# Substitutions in a minibinder against an Actinomyces family I36 peptidase inhibitor

The target was a peptidase inhibitor family I36 protein from Actinomyces.

Target sequence: MCTGEPDELCTYNPALERNGVCDEGEVCLYYGSDLQGSVSDFRESPKDYGAYQPSCFEFKGEGAGQGECVKNNAASVWNRMHRNMTVYYNSNYSGASQVIPGQSTAKLNSSLIKQNASHDIDWSIQDAYIPG

Starting binder sequence: NKFLKKLSKKEQKKARKKAKKYLKKVKKGEITDEDLENIADIFLENALNKKLFRELRDKFEEKNLSVSYRVHAIFDAKVKKLQ

Backbone model:
Amino acid sequence: MCTGEPDELCTYNPALERNGVCDEGEVCLYYGSDLQGSVSDFRESPKDYGAYQPSCFEFKGEGAGQGECVKNNAASVWNRMHRNMTVYYNSNYSGASQVIPGQSTAKLNSSLIKQNASHDIDWSIQDAYIPG
Amino acid sequence: NKFLKKLSKKEQKKARKKAKKYLKKVKKGEITDEDLENIADIFLENALNKKLFRELRDKFEEKNLSVSYRVHAIFDAKVKKLQ
């Protein structure tokens, strides 16, 4: 549980994990363009969404694509974190990529639309304090 | 402030060793709130070494996503305090 601060980085509710709703503090992949169709919500950085049911990450939300694997099957992204998310063509964060800035939406570009295999959430320090 | 600097290879090896101890505790289901704080400190000490940071993140996520998420929230709070 995050304490003391009402901000998106500290929003924690385990009932929201992978619940098929794009909640604040998650990165979200959508089956269709323009945030249409089913959604898969994440708080982690999968190395590989997985090629086969039942072990793959699946679209959970209502709509077109529900129940299908997310790998090679997403068209748009809603990044509801304050951290950059990078979507990759290949597993293990490799190949063609597209950065989706925190608190933004994007259509996956022609290299990645329906060709996504992994994504990375950048925990790196932005504007790090270095005293002295 | 040493924990905001890139670590040497020796220091990186020490960080992996510390993380391995906590990964064993995660496997046993014995993680305490104090342990979560200590794990977040490992990530903070390695915040400028992106490769090692990602390696450790992946290991904790694979072991227990709930623990990883809780560590992430604590890490973010610690980073905010530095800013």

All structures and outcomes below are computed predictions, not laboratory measurements.

## 1. Leu48→Met/His72→Phe

The first variant altered the binder's Leu48, in a loop, and His72, in helix 4. Neither had assignable contacts, because the starting design could not be placed reliably on the target. The variant outperformed the start in silico and became the incumbent. Met48 lay against target Ile125 and Gln126, and Phe72 against target Trp123. A nonpolar phenyl ring plausibly suited the tryptophan better than histidine did, although the two substitutions were not tested separately.

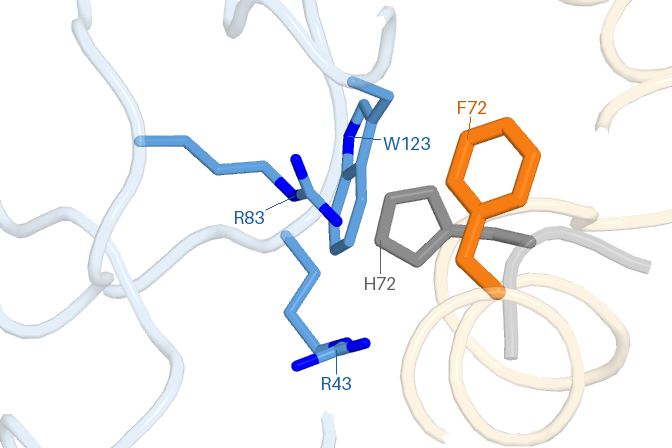
His72→Phe, with the old side chain in gray, the new one in orange, and target Arg43, Arg83 and Trp123 in blue. Here and below, any dashes link polar atoms that lie close in one sampled model; the text goes by what most predictions agree on, which may be fewer bonds.

## 2. Leu36→Ile/Lys50→Leu

Leu36, in helix 2, had no consistent target partner. Lys50, in helix 3, formed salt bridges with target Asp122 and Asp127 and a backbone hydrogen bond to target Gln126. The predicted effect was strongly negative, and the incumbent was retained. No dependable binding mode remained, possibly because leucine could not pair with the aspartates, though a β-branched residue at 36 may also have disturbed its helix.

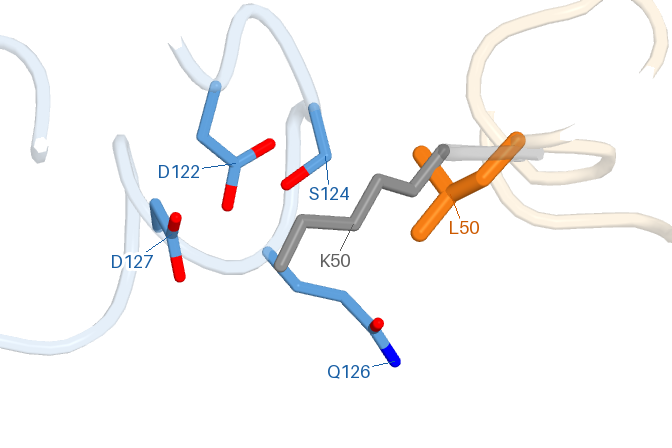
Lys50→Leu with target Asp122, Ser124, Gln126 and Asp127.

## 3. Leu4→Val/Phe53→His

The loop residue Leu4 grazed target Ile125, while Phe53, in helix 3, rested on target Trp123 and Ser124. This variant underperformed in silico and was discarded. Val4 made no lasting contact, and His53 only brushed the former partners. The binder shifted, bringing its Phe43 and Arg57 onto target Trp123 and its Glu61 onto target Glu44, while its Ser68 lost target Arg43. The smaller, more polar ring may have held the tryptophan less well.

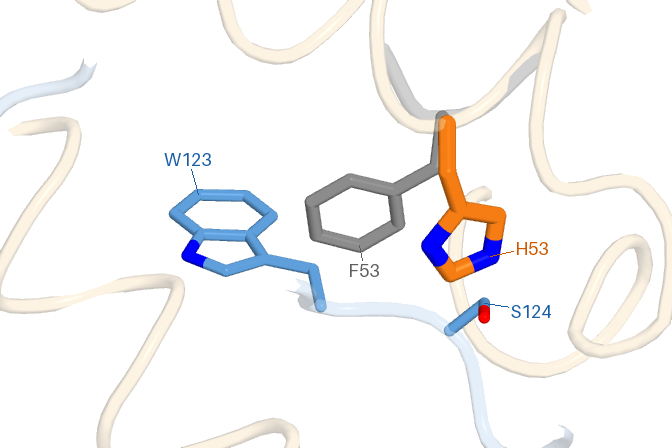
Phe53→His with target Trp123 and Ser124.

## 4. Phe3→Tyr/Leu36→Met/Arg54→Gln

Phe3 made marginal contact with target Ile125 from a loop, and Leu36 had no regular partner. Arg54, in helix 3, lay against target Tyr93 and formed a salt bridge with target Asp120. The variant was predicted to bind far more weakly and was not kept. Its placement became uncertain. Losing the charge that paired with Asp120 was a plausible cause, but was not isolated.

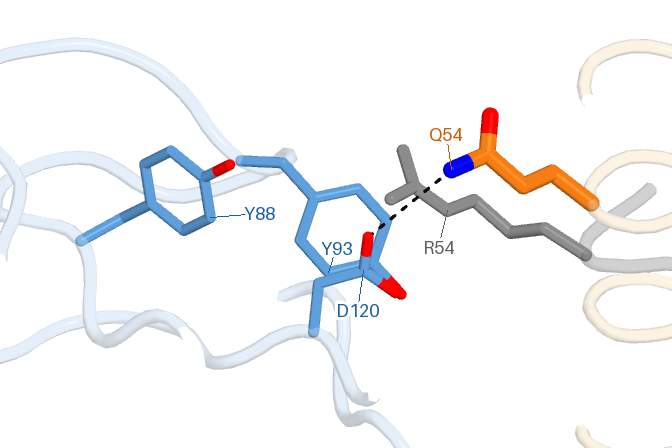
Arg54→Gln with target Tyr88, Tyr93 and Asp120.

## 5. Phe75→Tyr

Phe75, in helix 4, sat against target Trp123. With tyrosine there, the design was predicted to bind more tightly, and it replaced the incumbent. Tyr75 preserved the ring contact and added a hydrogen bond to the Trp123 backbone. The gain belonged to this substitution alone, and probably arose because the hydroxyl reached a main-chain partner without sacrificing aromatic packing.

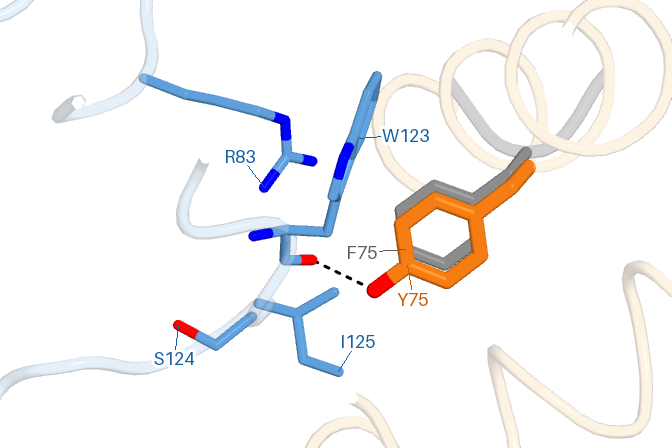
Phe75→Tyr with target Arg83, Trp123, Ser124 and Ile125.

## 6. Met48→Gly/Phe53→Lys/Phe72→Ser/Tyr75→Phe

In the incumbent, Met48 only skimmed target Ile125. Phe53, Phe72 and Tyr75 all contacted target Trp123, with Tyr75 also bonding to its backbone. The variant underperformed by a wide margin in silico and was rejected. No trustworthy complex emerged. Removing two rings and the hydroxyl probably dismantled the site that received Trp123, although the individual contributions could not be separated.

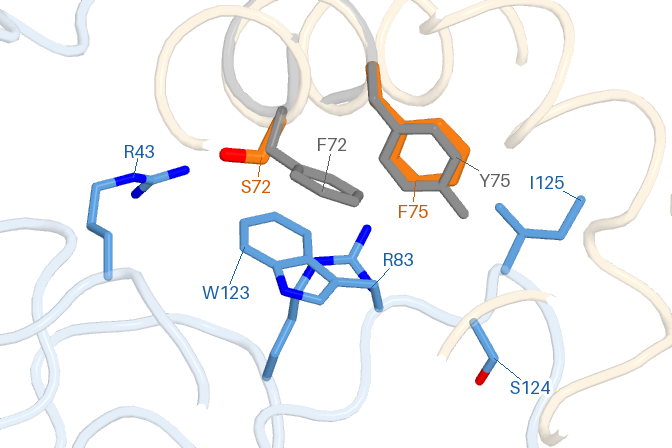
Tyr75→Phe/Phe72→Ser, with the variant superposed on the earlier design's pose, beside target Arg43, Arg83, Trp123 and Ile125.

## 7. Arg70→Met/Ala73→Asp

Both positions lay in helix 4, where Arg70 had no persistent contact and Ala73 touched target Cys2 and Cys10. The predicted effect was essentially neutral, so the incumbent stood. Met70 met target Cys2, Cys10 and Tyr12. Asp73 touched the latter two, hydrogen-bonded to the backbone of target Thr11 and Tyr12, and paired with target Arg43. Binder Leu4 and Gln83 also gained contacts. These additions brought no evident benefit, perhaps because stripping water from the carboxylate offset them.

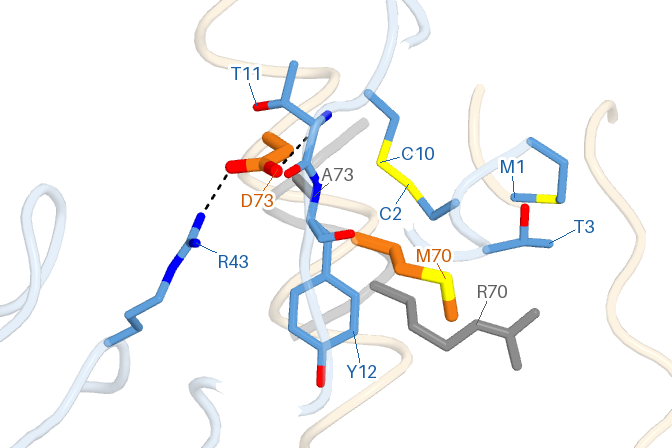
Ala73→Asp/Arg70→Met with target Cys2, Cys10, Thr11, Tyr12 and Arg43.

## 8. Leu4→Tyr/Arg54→Met/Tyr69→Glu/Asp76→Glu

Leu4 touched target Ile125, and Arg54 engaged target Tyr93 and Asp120. In helix 4, Tyr69 lay across target Tyr12, Glu17, Arg43 and Glu44, while Asp76 paired with target Arg83 and touched Trp123. The variant was predicted to bind more weakly and was dropped. Glu76 reproduced the aspartate's contacts, but Tyr4 lost Ile125 and Met54 kept only Tyr93. Glu69 placed a negative charge near target Glu17 and Glu44. That repulsion and the missing Asp120 salt bridge were both likely contributors.

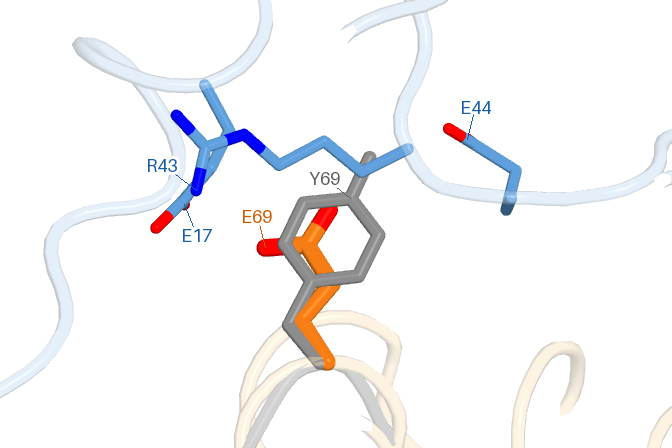
Tyr69→Glu, with the old binder superposed on the new pose, beside target Glu17, Arg43 and Glu44.

## 9. Phe72→Pro/Tyr75→Phe

Both original rings contacted target Trp123, and Tyr75 hydrogen-bonded to its backbone. The predicted effect was large and negative, leaving the incumbent in place. The variant could not be positioned with confidence. Because Phe75 had supported a defined complex in variant 1, suspicion fell mainly on proline, which removed an aromatic contact and could have distorted helix 4.

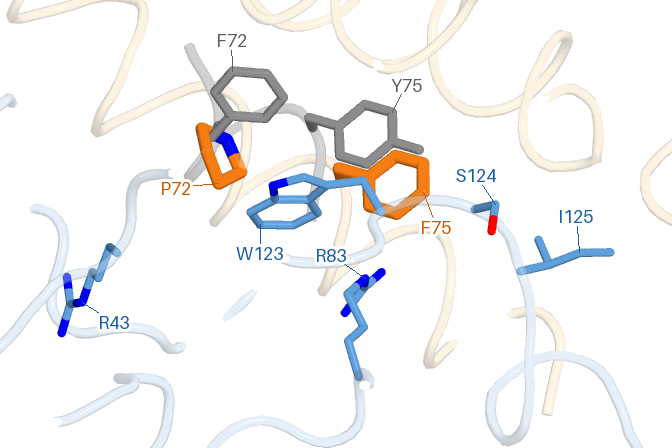
Tyr75→Phe/Phe72→Pro with target Arg43, Arg83, Trp123 and Ile125.

## 10. Phe53→Leu/Arg57→Gln/Glu61→His/Ile74→Met

Phe53 touched target Trp123, and Ile74, in helix 4, touched target Thr3. From helix 3, Arg57 paired with target Asp120 and hydrogen-bonded to target Ser45, Tyr93 and the Ile121 backbone, while Glu61 engaged target Glu44 and the Ser45 backbone. The variant underperformed in silico and was set aside.

The binder moved, forming new contacts through its Ala47 and Lys50. Leu53 and His61 still reached Trp123 and Glu44, respectively, but Met74 disengaged. Gln57 bonded instead to target Trp123 and the Arg43 backbone, which apparently did not make up for the arginine's network and the other losses.

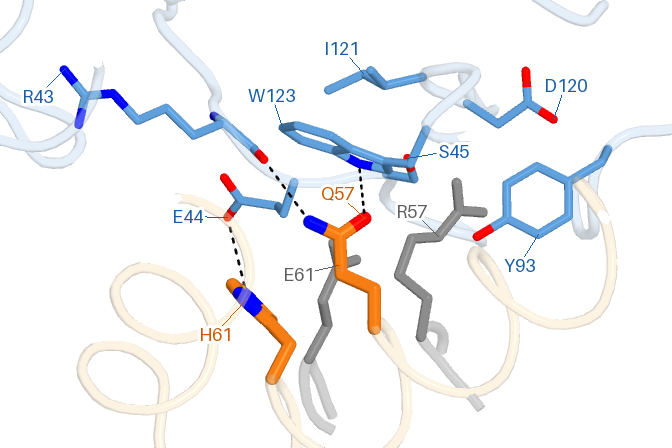
Arg57→Gln/Glu61→His with target Arg43, Glu44, Ser45, Tyr93, Asp120 and Trp123.

## 11. Leu65→Tyr

Leu65, in helix 4, rested against target Glu44. The tyrosine variant was predicted to bind more weakly, so leucine stayed. Tyr65 touched target Glu17, Arg18 and Glu44 and hydrogen-bonded to the last, while binder Leu4 lost target Ile125. The contacts, richer at the substituted site, did not readily explain the decline.

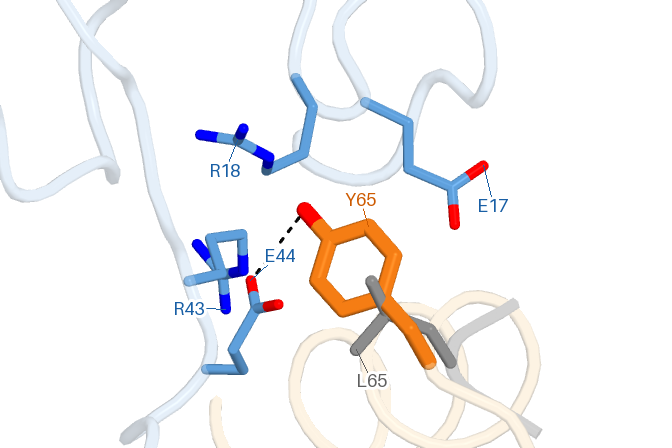
Leu65→Tyr with target Glu17, Arg18, Arg43 and Glu44.

## 12. Phe53→Tyr/Asp76→Ser

Phe53 and Asp76 both bordered target Trp123, and Asp76 formed a salt bridge with target Arg83. This pair underperformed severely in silico and was not adopted. The complex was no longer well defined. Serine lacked the charge to complement Arg83, and an added hydroxyl at 53 may have fitted poorly beside the tryptophan. Either could have been responsible.

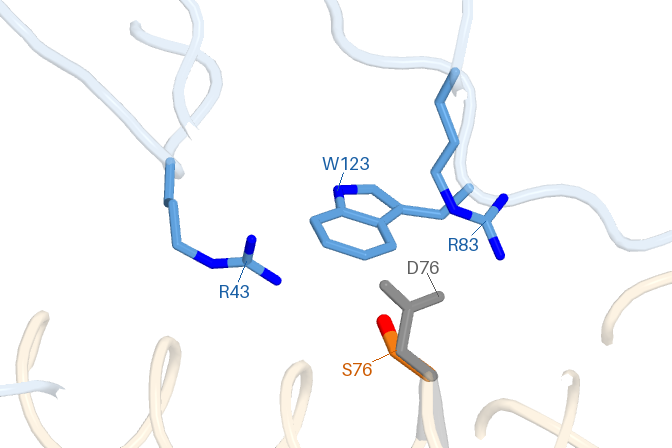
Asp76→Ser, with the variant superposed on the earlier design's pose, beside target Arg43, Arg83 and Trp123.

## 13. Leu4→Asn/Ile39→Leu/Ala73→Asp

Leu4 contacted target Ile125, Ala73 contacted target Cys2 and Cys10, and Ile39, in helix 2, had no stable partner. The predicted effect was positive, and all three substitutions were carried forward. Asn4 hydrogen-bonded to target Gln126, Asp73 kept Cys10 and paired with target Arg43, and Leu39 remained unengaged. Binder Lys80 also bonded to the backbone of target Gly132. The new polar contacts may have helped, but Asp73 had appeared in the neutral variant 7 and could not be credited alone.

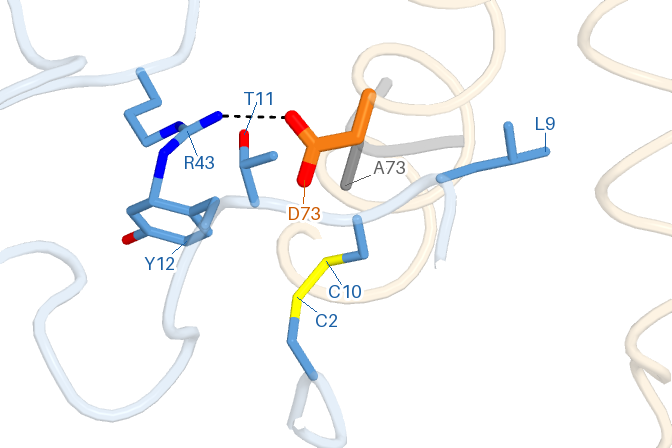
Ala73→Asp with target Cys2, Cys10, Tyr12 and Arg43.

## 14. Glu61→Lys/Gln83→Ile

Glu61 lay against target Glu44 and hydrogen-bonded to the target Ser45 backbone, while the binder's terminal Gln83 touched target Tyr129. Predicted binding was much weaker, and the incumbent was unchanged. No reliable arrangement was found. Although lysine might seem suited to a neighbouring glutamate, its side chain could not accept a hydrogen bond from the backbone, which may have mattered more. A contribution from Ile83 was not excluded.

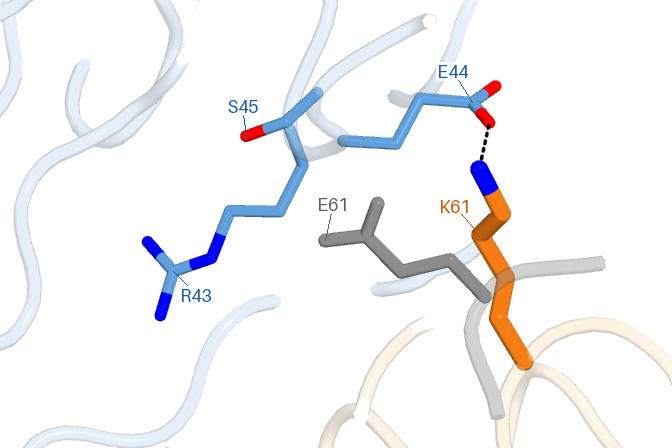
Glu61→Lys with target Arg43, Glu44 and Ser45.

## 15. Asn38→Lys/Lys51→Pro/Glu62→Lys/Arg70→Met

Asn38, Lys51 and Arg70, in helices 2, 3 and 4, made no sustained target contact. Glu62, in helix 3, formed a salt bridge with target Lys47. The variant outperformed the incumbent in silico and succeeded it.

Lys38, Pro51 and Met70 likewise lacked regular partners, and Lys62 sat near the like charge of Lys47. Binder Asp58, however, left target Tyr93 to pair with Lys47. Binder Leu65 gained target Glu17 as Tyr69 lost it, and Asp73 lost its salt bridge to target Arg43. Asp58 may have compensated for the charge reversal, but the contacts did not clearly explain the gain.

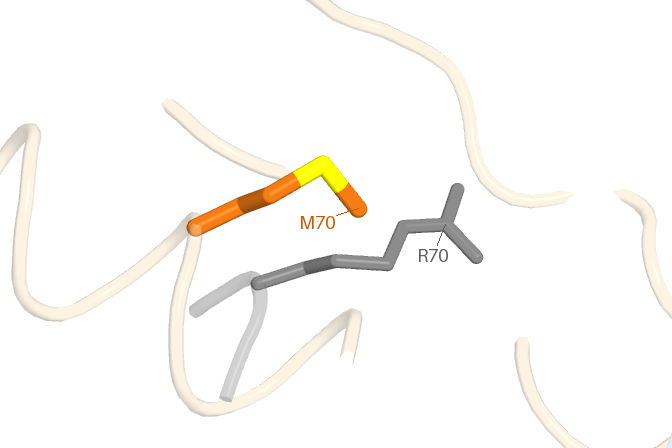
Arg70→Met, with no target residue near enough to be drawn.

## 16. Phe53→Leu/Arg54→Tyr

Phe53 adjoined target Trp123, and Arg54 retained its contact with target Tyr93 and its salt bridge to target Asp120. The predicted effect was sharply negative, and neither substitution was kept. The binder had no credible placement. Leu53 had been compatible with a shifted complex in variant 10, so replacing the charge at 54 with a bulky ring probably added to any cost of the lost phenylalanine.

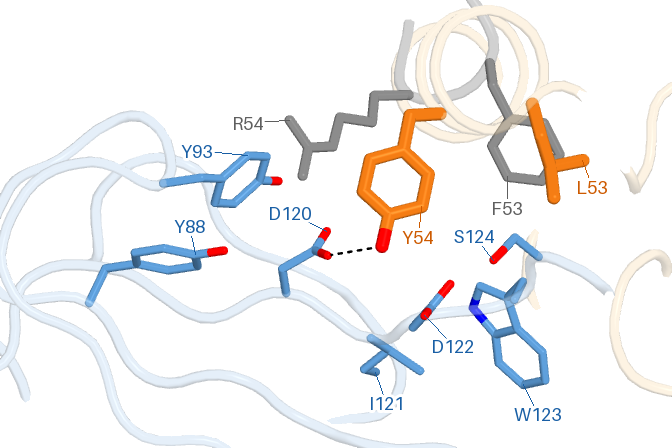
Arg54→Tyr/Phe53→Leu with target Tyr88, Tyr93, Asp120 and Trp123.

## 17. Phe3→Tyr/Asn46→Ile

Phe3 lightly touched target Ile125, and Asn46, in helix 2, had no consistent contact. The variant was predicted to bind more tightly and became the incumbent. Tyr3 remained marginal, and Ile46 found no partner. Elsewhere, binder Leu65 gained target Arg43, and binder Ser66 lost a hydrogen bond to target Glu17. These changes offered no clear explanation, though an indirect effect on the binder's fold was possible.

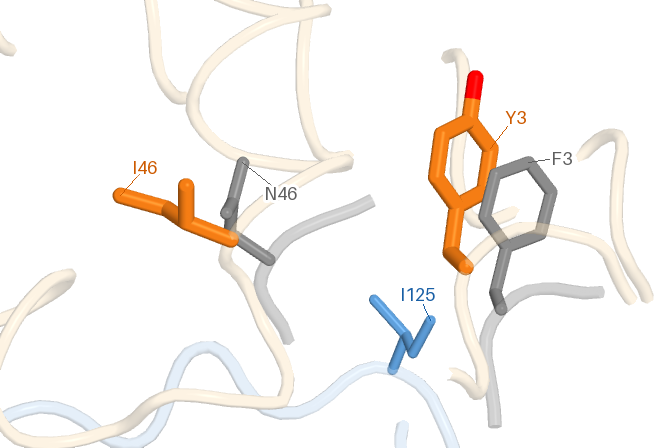
Phe3→Tyr/Asn46→Ile with target Ile125.

## The resulting design and the target's preferences

Variant 17 was the best design overall, combining the substitutions of variants 1, 5, 13, 15 and 17. It far outperformed the start in silico and had a confidently predicted interface.

Final binder sequence: NKYNKKLSKKEQKKARKKAKKYLKKVKKGEITDEDLEKLADIFLEIAMNKPLFRELRDKFEKKNLSVSYMVFDIYDAKVKKLQ

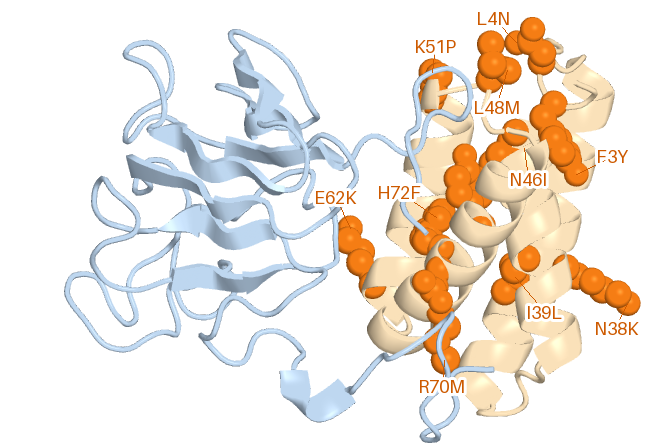
The final complex, with the target in pale blue, the binder in pale orange and side chains that differ from the start as orange spheres.

The predictions favored an aromatic cluster around target Trp123, built from binder Phe53, Phe72 and Tyr75. Tyrosine at 75, which also bonded to the target backbone, was the only gain traced to a single substitution. Around this cluster they favored complementary polar groups: arginines at 54 and 57 facing target Asp120 and Tyr93, an acid at 76 facing target Arg83, and glutamate at 61 for the target Ser45 backbone. Uncharged Leu65 and Tyr69 together covered target Tyr12, Glu17, Arg43 and Glu44. At the edge, Asn4 offered a polar partner to target Gln126.

The predictions disfavored every variant that replaced Phe53, Phe72 or Arg54, as well as those that removed the charge at 50, 57 or 76, reversed it at 61, or put an acid at 69 beside the target's glutamates. Each of those changes came with others, so individual blame remained an inference. Tyrosine at 65 was disfavored on its own, a reminder that additional contacts did not necessarily mean tighter predicted binding.